Mutating a nanobody against a BolA-like protein

The target is a BolA-like protein from Saccharomycetales: MWKIAIRRYTTLGLDPAEKHIYDKLQKALDPKSLFVKDVSGGCGSMYAINIESKAFNGINVVKQHRLVNSILKDEISKWHGLQLVTKPVKD

The starting nanobody, numbered sequentially along its chain, is: QVQLQESGGGLVQAGGSLRLSCAASGSISFILRTDWDRQAPGKQRELVATISLAGRTKYADSVKGRFTISRDNAKNTVYLQMNSLKPEDTAVYYCNAHIILDDGGMRNYWGQGTQVTVSS

Folding the sequences together gives this model.
Amino acid sequence: MWKIAIRRYTTLGLDPAEKHIYDKLQKALDPKSLFVKDVSGGCGSMYAINIESKAFNGINVVKQHRLVNSILKDEISKWHGLQLVTKPVKD
Amino acid sequence: QVQLQESGGGLVQAGGSLRLSCAASGSISFILRTDWDRQAPGKQRELVATISLAGRTKYADSVKGRFTISRDNAKNTVYLQMNSLKPEDTAVYYCNAHIILDDGGMRNYWGQGTQVTVSS
Repeated sequence: MWKIAIRRYTTLGLDPAEKHIYDKLQKALDPKSLFVKDVSGGCGSMYAINIESKAFNGINVVKQHRLVNSILKDEISKWHGLQLVTKPVKD
Repeated sequence: QVQLQESGGGLVQAGGSLRLSCAASGSISFILRTDWDRQAPGKQRELVATISLAGRTKYADSVKGRFTISRDNAKNTVYLQMNSLKPEDTAVYYCNAHIILDDGGMRNYWGQGTQVTVSS
């Protein structure tokens, strides 16, 4: 009856599932910029992720996506879709 | 599979320098993070330095300004340059790496350790 009242969105406006994904990528890749959004209307089944990191420098886009997919392997296995954009950090 | 091999340990006089290496080999897609830990006899293992895939470094307070962690991605090798060595730096030094394997699995690997002995 009031279990939702205990938990609020984070200071970044992320719901708990979005925050979990955000925190995992932040820890693994130290990104310069990171955007995570549930684009399934709150069902947790489709996500959009934009990430910019020096971890992507010197590797092609296929390998950049493989890196993210490996980090989120358990989460992605439960999703129906992922819109992924990766960007190396210039300079 | 994956092997981490440390080298560069030895006996050195106080004030001297050593460079440790941790070379990773095997079916490695990515090395997410590499740590240098140390353990002196009768003490708990402690983190000395870390370097992430993105290049972020961190150091224990006891070694800041004296030790430098670095990476050569072409060789899958991480180094620990240890300057101004003190007897209290005497320990077995271990490398520890968080690795994404070619099959997509993520695992943590440890080297066997290399002895560093600093005499006064």

All structures and outcomes here are computed predictions, and none has been measured in an experiment.

The variant with lysine in place of the binder's Leu53 shows a large loss in predicted affinity. Leu53, in CDR2, rests against target Ala55 and Leu67, whereas the lysine variant has no reliably modelled pose. A charged group is probably costly to bury on this nonpolar patch. The starting design remains the parent sequence, the best so far and the basis for the next variant.

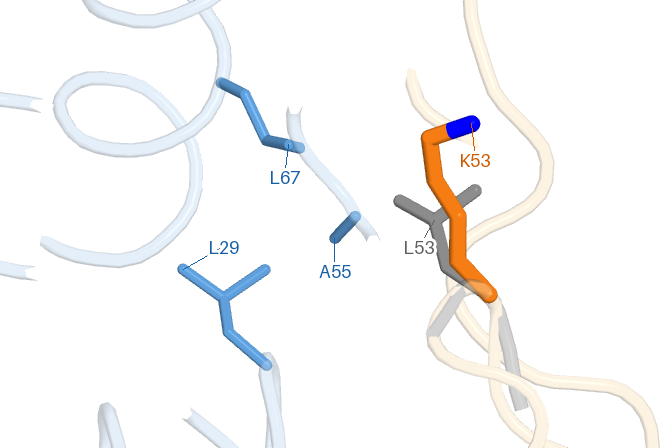
Lysine in place of Leu53 near target Leu29, Ala55 and Leu67, with the old side chain gray, the new one orange and target residues blue. These views use one predicted model apiece and draw its polar contacts as dashes; some don't hold up in repeat predictions, and the text doesn't count them.

If you put isoleucine in place of the binder's Leu53, predicted binding goes up. Both side chains touch target Ala55 and Leu67, so the contacts alone do not explain the gain. Isoleucine is just as nonpolar but branches closer to the backbone, which may fit the patch better. Ile53 joins the parent sequence.

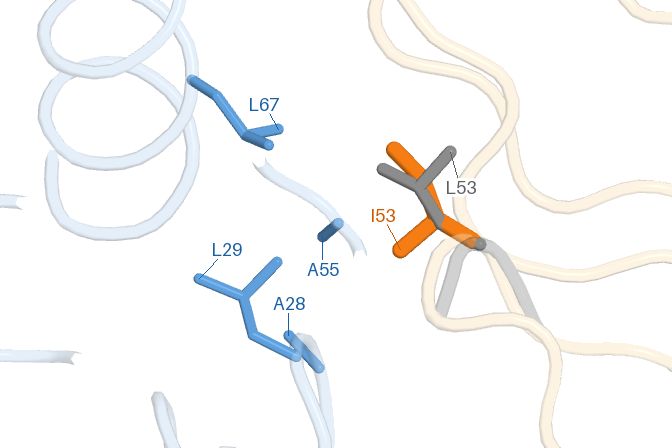
Isoleucine in place of Leu53, beside target Ala28, Leu29, Ala55 and Leu67.

For isoleucine in place of Arg56 and phenylalanine in place of Gly104 in the binder, the prediction is a setback. In CDR2, Ile56 still touches target Asp30 but cannot make arginine's salt bridge. In CDR3, Gly104 only grazes target Ser70 and Lys73, while Phe104 lies against Arg66 and Ser70. The added packing may not repay the lost charge pair, although the two effects cannot be separated. Neither mutation is kept.

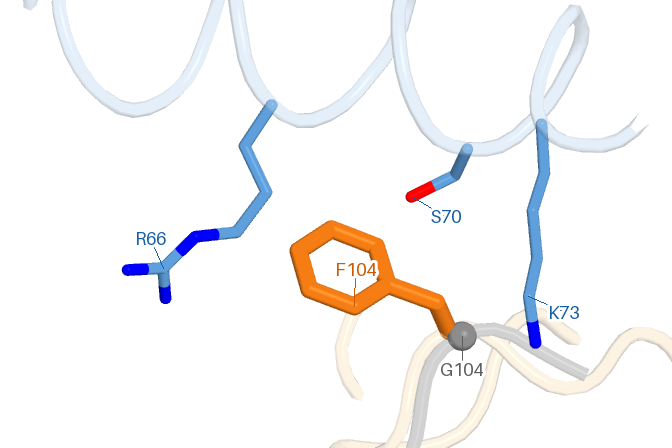
Phenylalanine in place of Gly104, beside target Arg66, Ser70 and Lys73.

Lysine in place of Arg56, aspartate in place of Gly104 and asparagine in place of Gly105, set against the parent sequence: the predicted advantage goes to the variant. Where the two glycines hardly reach the target, Asp104 forms a salt bridge with its Arg66 and a hydrogen bond to its Ser70, and Asn105 bonds to its Lys73. Binder Lys56 touches target Asp30, here without a salt bridge. Hydrogen bonds from binder Ser29 and the Asp102 backbone to target Arg66, seen in the starting design, reappear. Polar partners for this positively charged helix plausibly explain the gain, but no mutation is isolated. All three are carried forward.

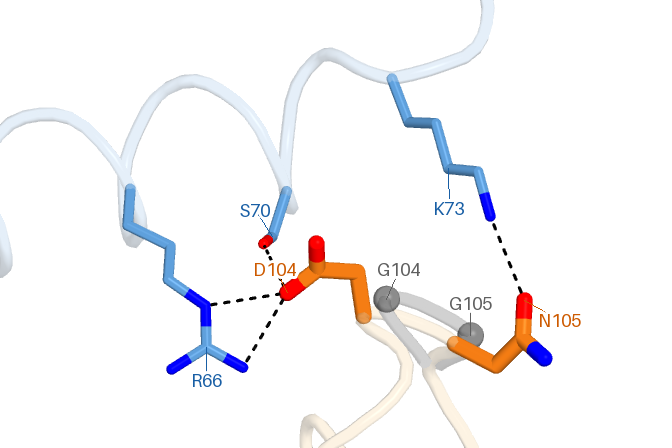
Aspartate in place of Gly104 and asparagine in place of Gly105, with target Arg66, Ser70 and Lys73.

With glutamine in place of Ala54, phenylalanine in place of Leu101 and arginine in place of Asn105, the nanobody is predicted to be a far worse binder than the parent sequence. In the parent, Ala54 skims the target around Asp30 and Ala55, Leu101 brushes its Arg66, and Asn105 bonds to its Lys73. The variant cannot be placed with confidence, so crowding by the larger side chains is only a guess. The parent stands.

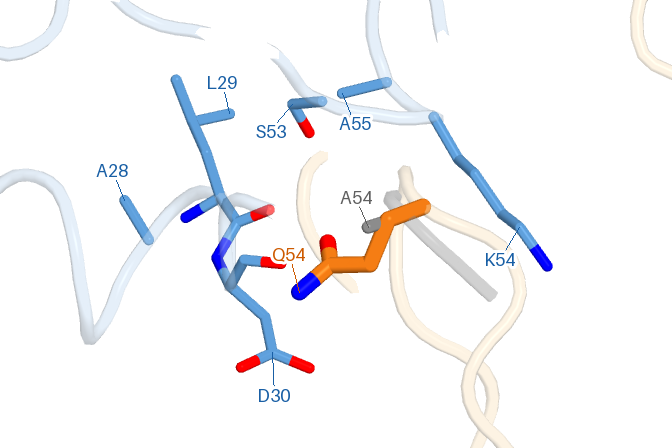
Glutamine in place of Ala54, among target Ala28, Leu29, Asp30, Ser53, Lys54 and Ala55.

The variant with glycine in place of the binder's Ser29 shows essentially no change in predicted affinity. This CDR1 position loses its hydrogen bond to target Arg66, and neighbouring Phe30 loses contact with target Lys63. Those contacts seem to contribute little here. The parent sequence keeps its serine.

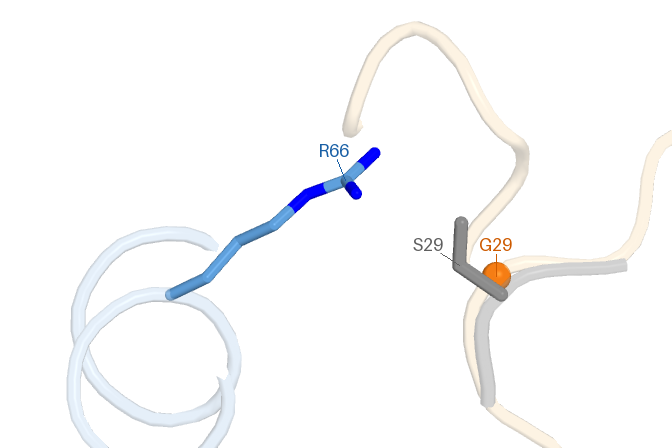
Glycine in place of Ser29, next to target Arg66.

If you put glutamine in place of Leu32 and glutamate in place of Asp104 in this binder, predicted binding drops sharply. Position 32, in CDR1, trades nonpolar contact with target Ile71 for a hydrogen bond to the backbone of target Ala28. Glu104 touches target Ser70 but lacks aspartate's hydrogen bond to it and the salt bridge to Arg66. Binder Ser52 also loses its bond to target Asp30, and Lys56 its packing there. Side-chain length may matter as well as charge at 104, though either mutation could be responsible. Both are dropped.

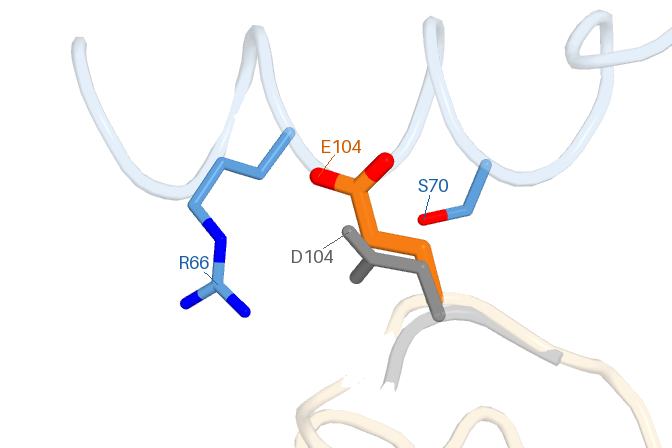
Glutamate in place of Asp104, with target Arg66 and Ser70.

For aspartate in place of the binder's Ser52, the computed result is a setback. This CDR2 serine makes a hydrogen bond to target Asp30. Aspartate instead brings one negative charge close to another, and repulsion is the likely cost. Ser52 stays.

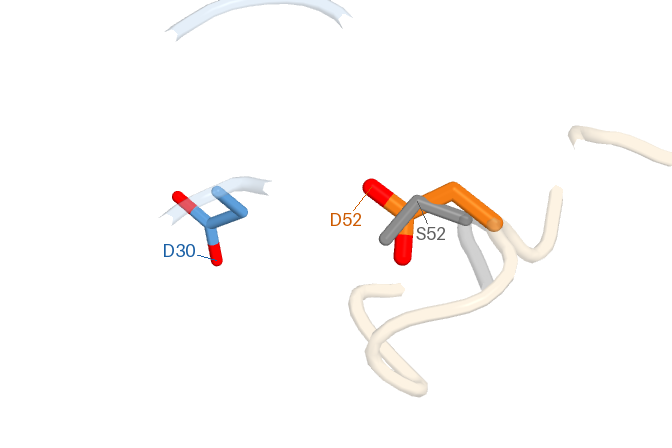
Aspartate in place of Ser52, next to target Asp30.

Glycine in place of the binder's Asp102, set against the parent sequence: a tie in predicted binding. This CDR3 residue bonds to target Arg66 through its backbone, and glycine does the same, which probably explains why the side chain is dispensable. The parent is unchanged.

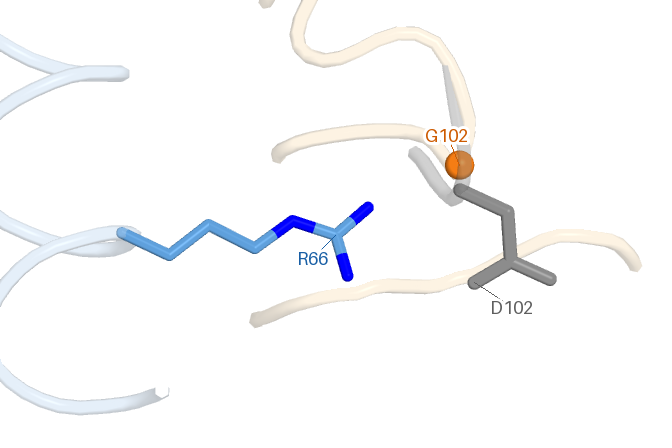
Glycine in place of Asp102, next to target Arg66.

With tryptophan in place of Leu32 and leucine in place of Ala54, the nanobody is expected to bind far worse than the parent sequence. In the parent, Leu32 sits against target Ile71 and Ala54 just meets the target surface. No dependable pose emerges for the variant. One or both sites may lack room for the extra bulk, and neither mutation is kept.

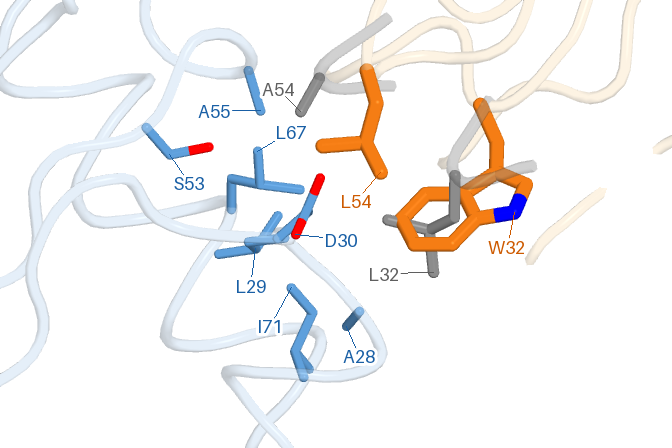
Leucine in place of Ala54 and tryptophan in place of Leu32, with target residues including Asp30, Ala55, Leu67 and Ile71.

The variant with leucine in place of Ser29, isoleucine in place of Phe30 and arginine in place of Asn105 shows a large loss in predicted affinity. Binder Leu29 leans on target Lys63 and Arg66 but lacks serine's hydrogen bond. Ile30 keeps phenylalanine's contact with target Leu67 and loses Lys63, while Arg105 gives up the bond to target Lys73 and finds no steady partner. Elsewhere, binder Ile100 gains contact with target Leu67, Asp104 bonds to target Ser70 through its backbone instead, and Ser52 releases target Asp30. With so much rearranged, no single mutation can be blamed. The parent stands.

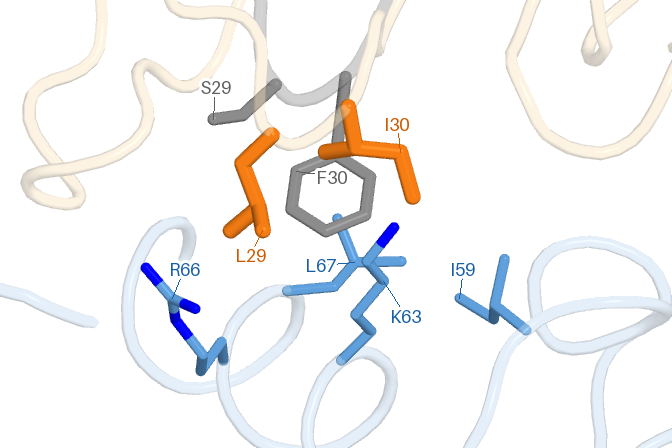
Isoleucine in place of Phe30 and leucine in place of Ser29, with target Ile59, Lys63, Arg66 and Leu67.

If you put leucine in place of both Phe30 and Ile100 in this binder, predicted binding falls steeply. Leu30 still touches target Leu67 but exchanges Lys63 for Ile59, and position 100, in CDR3, shifts from target Ser70 to Arg66. Binder Leu32 and Met106 gain packing, yet the hydrogen bonds from Ser52 to target Asp30 and from Asp104 to target Ser70 disappear. Changing the shape of nonpolar side chains can apparently unsettle polar contacts elsewhere. Both mutations are discarded.

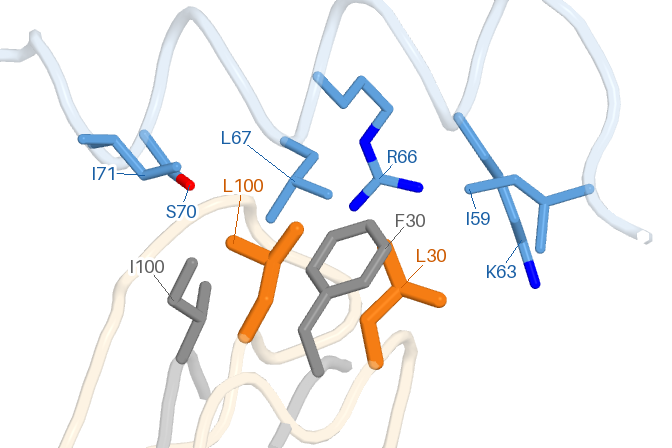
Leucine in place of both Phe30 and Ile100, with target Ile59, Lys63, Arg66, Leu67, Ser70 and Ile71.

For alanine in place of Ser29 and aspartate in place of His98 in the binder, the prediction is an improvement. Ala29 loses the hydrogen bond to target Arg66, only brushing it and Lys63. Position 98, in CDR3, has no steady target contact before or after, and binder Ser52 loses its bond to target Asp30. These contacts do not explain the gain. Added negative charge might suit the target's basic helix from a distance, but neither mutation is tested alone. Both enter the parent sequence.

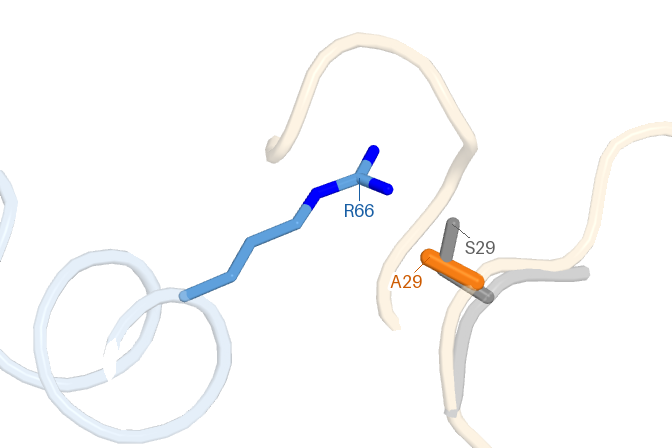
Alanine in place of Ser29, next to target Arg66.

Glutamate in place of the binder's Lys58, set against the parent sequence: a predicted tie. Neither side chain at this CDR2 position makes lasting contact with the target, so added negative charge does not seem to help just anywhere. Lys58 stays.

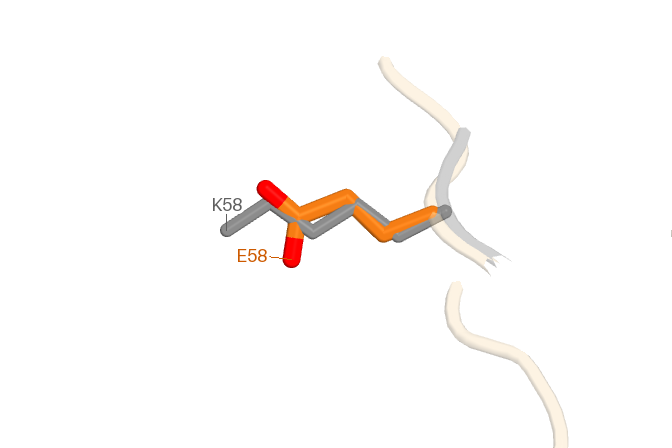
Glutamate in place of Lys58, with no target residue close enough to be drawn.

With phenylalanine in place of Ile53, the nanobody is modelled as a far worse binder than the parent sequence. The ring touches target Ala55 and Leu67, as isoleucine does, and binder Ser52, Ala54 and Asp103 gain contacts. However, binder Phe30 leaves target Lys63, Leu32 leaves target Ile71, and Lys56 loses the salt bridge to target Asp30 that it makes in the current parent. The larger ring probably forces the binder to sit differently. Ile53 stays.

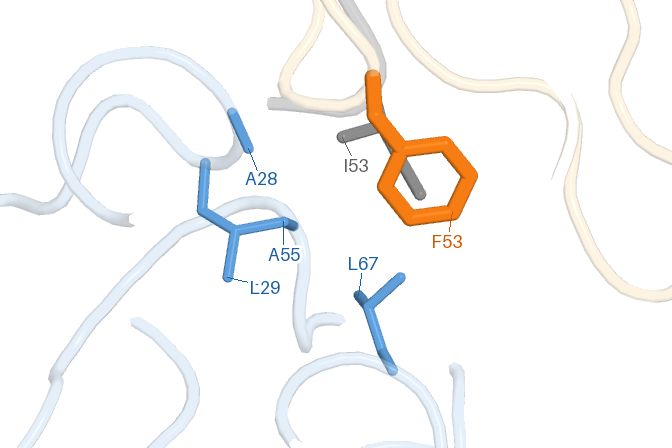
Phenylalanine in place of Ile53, beside target Ala28, Leu29, Ala55 and Leu67.

The variant with phenylalanine in place of Ala29 and threonine in place of Ile53 shows a loss in predicted affinity. Binder Phe29 spreads over target Lys63, Arg66 and Leu67, while Phe30 loses the first two and Leu32 loses target Ile71. Binder Thr53 bonds to the backbone of target Ala28 and touches its Leu29 and Ala55, but no longer Leu67. The new ring may displace its neighbour, and threonine may be too small or polar for the patch. Neither is kept.

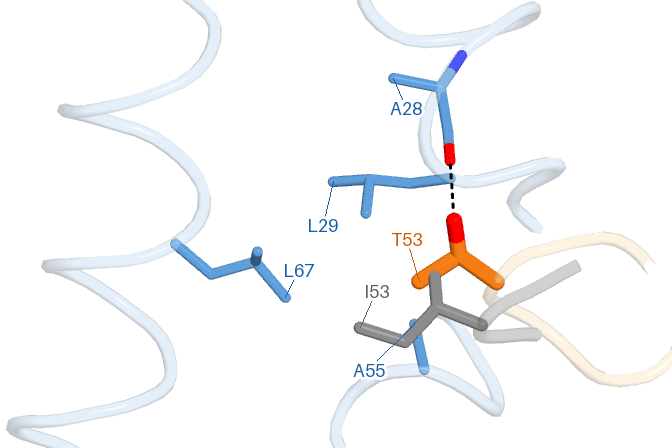
Threonine in place of Ile53, beside target Ala28, Leu29, Ala55 and Leu67.

The best design overall carries the new residues Ala29, Ile53, Lys56, Asp98, Asp104 and Asn105. It has a confidently modelled interface and is predicted to bind far better than the starting nanobody.

Its sequence is: QVQLQESGGGLVQAGGSLRLSCAASGSIAFILRTDWDRQAPGKQRELVATISIAGKTKYADSVKGRFTISRDNAKNTVYLQMNSLKPEDTAVYYCNADIILDDDNMRNYWGQGTQVTVSS

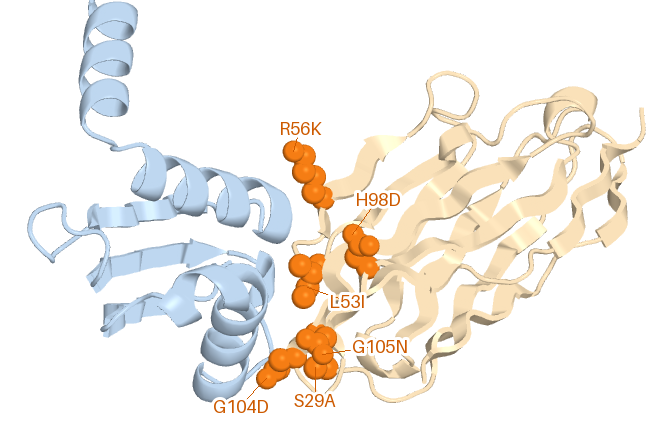
The final complex, with the target pale blue, the binder pale orange and the side chains that differ from the start as orange spheres.

Against this target, the predictions favor closely fitted nonpolar contacts flanked by polar ones. Binder Ile53 covers target Ala55 and Leu67, where it outperforms leucine, phenylalanine and lysine. Binder Phe30 lies across target Lys63, Arg66 and Leu67, Leu32 meets target Ile71, and Ile100 meets target Ser70. Variants replacing these last three residues all fare badly, though each carries several mutations.

For the polar contacts, the predictions favor a combination: binder Asp104 facing target Arg66 and Ser70, Asn105 facing target Lys73, and a positive Lys56 beside target Asp30. Binder position 102 appears to need only its backbone, and position 29 does well with a small residue, best as alanine together with Asp98. They disfavor a negative charge at binder position 52 and a positive charge or aromatic ring at 53. Less certainly, because the mutations come in groups, they also disfavor bulk at 54, glutamate at 104 and arginine at 105.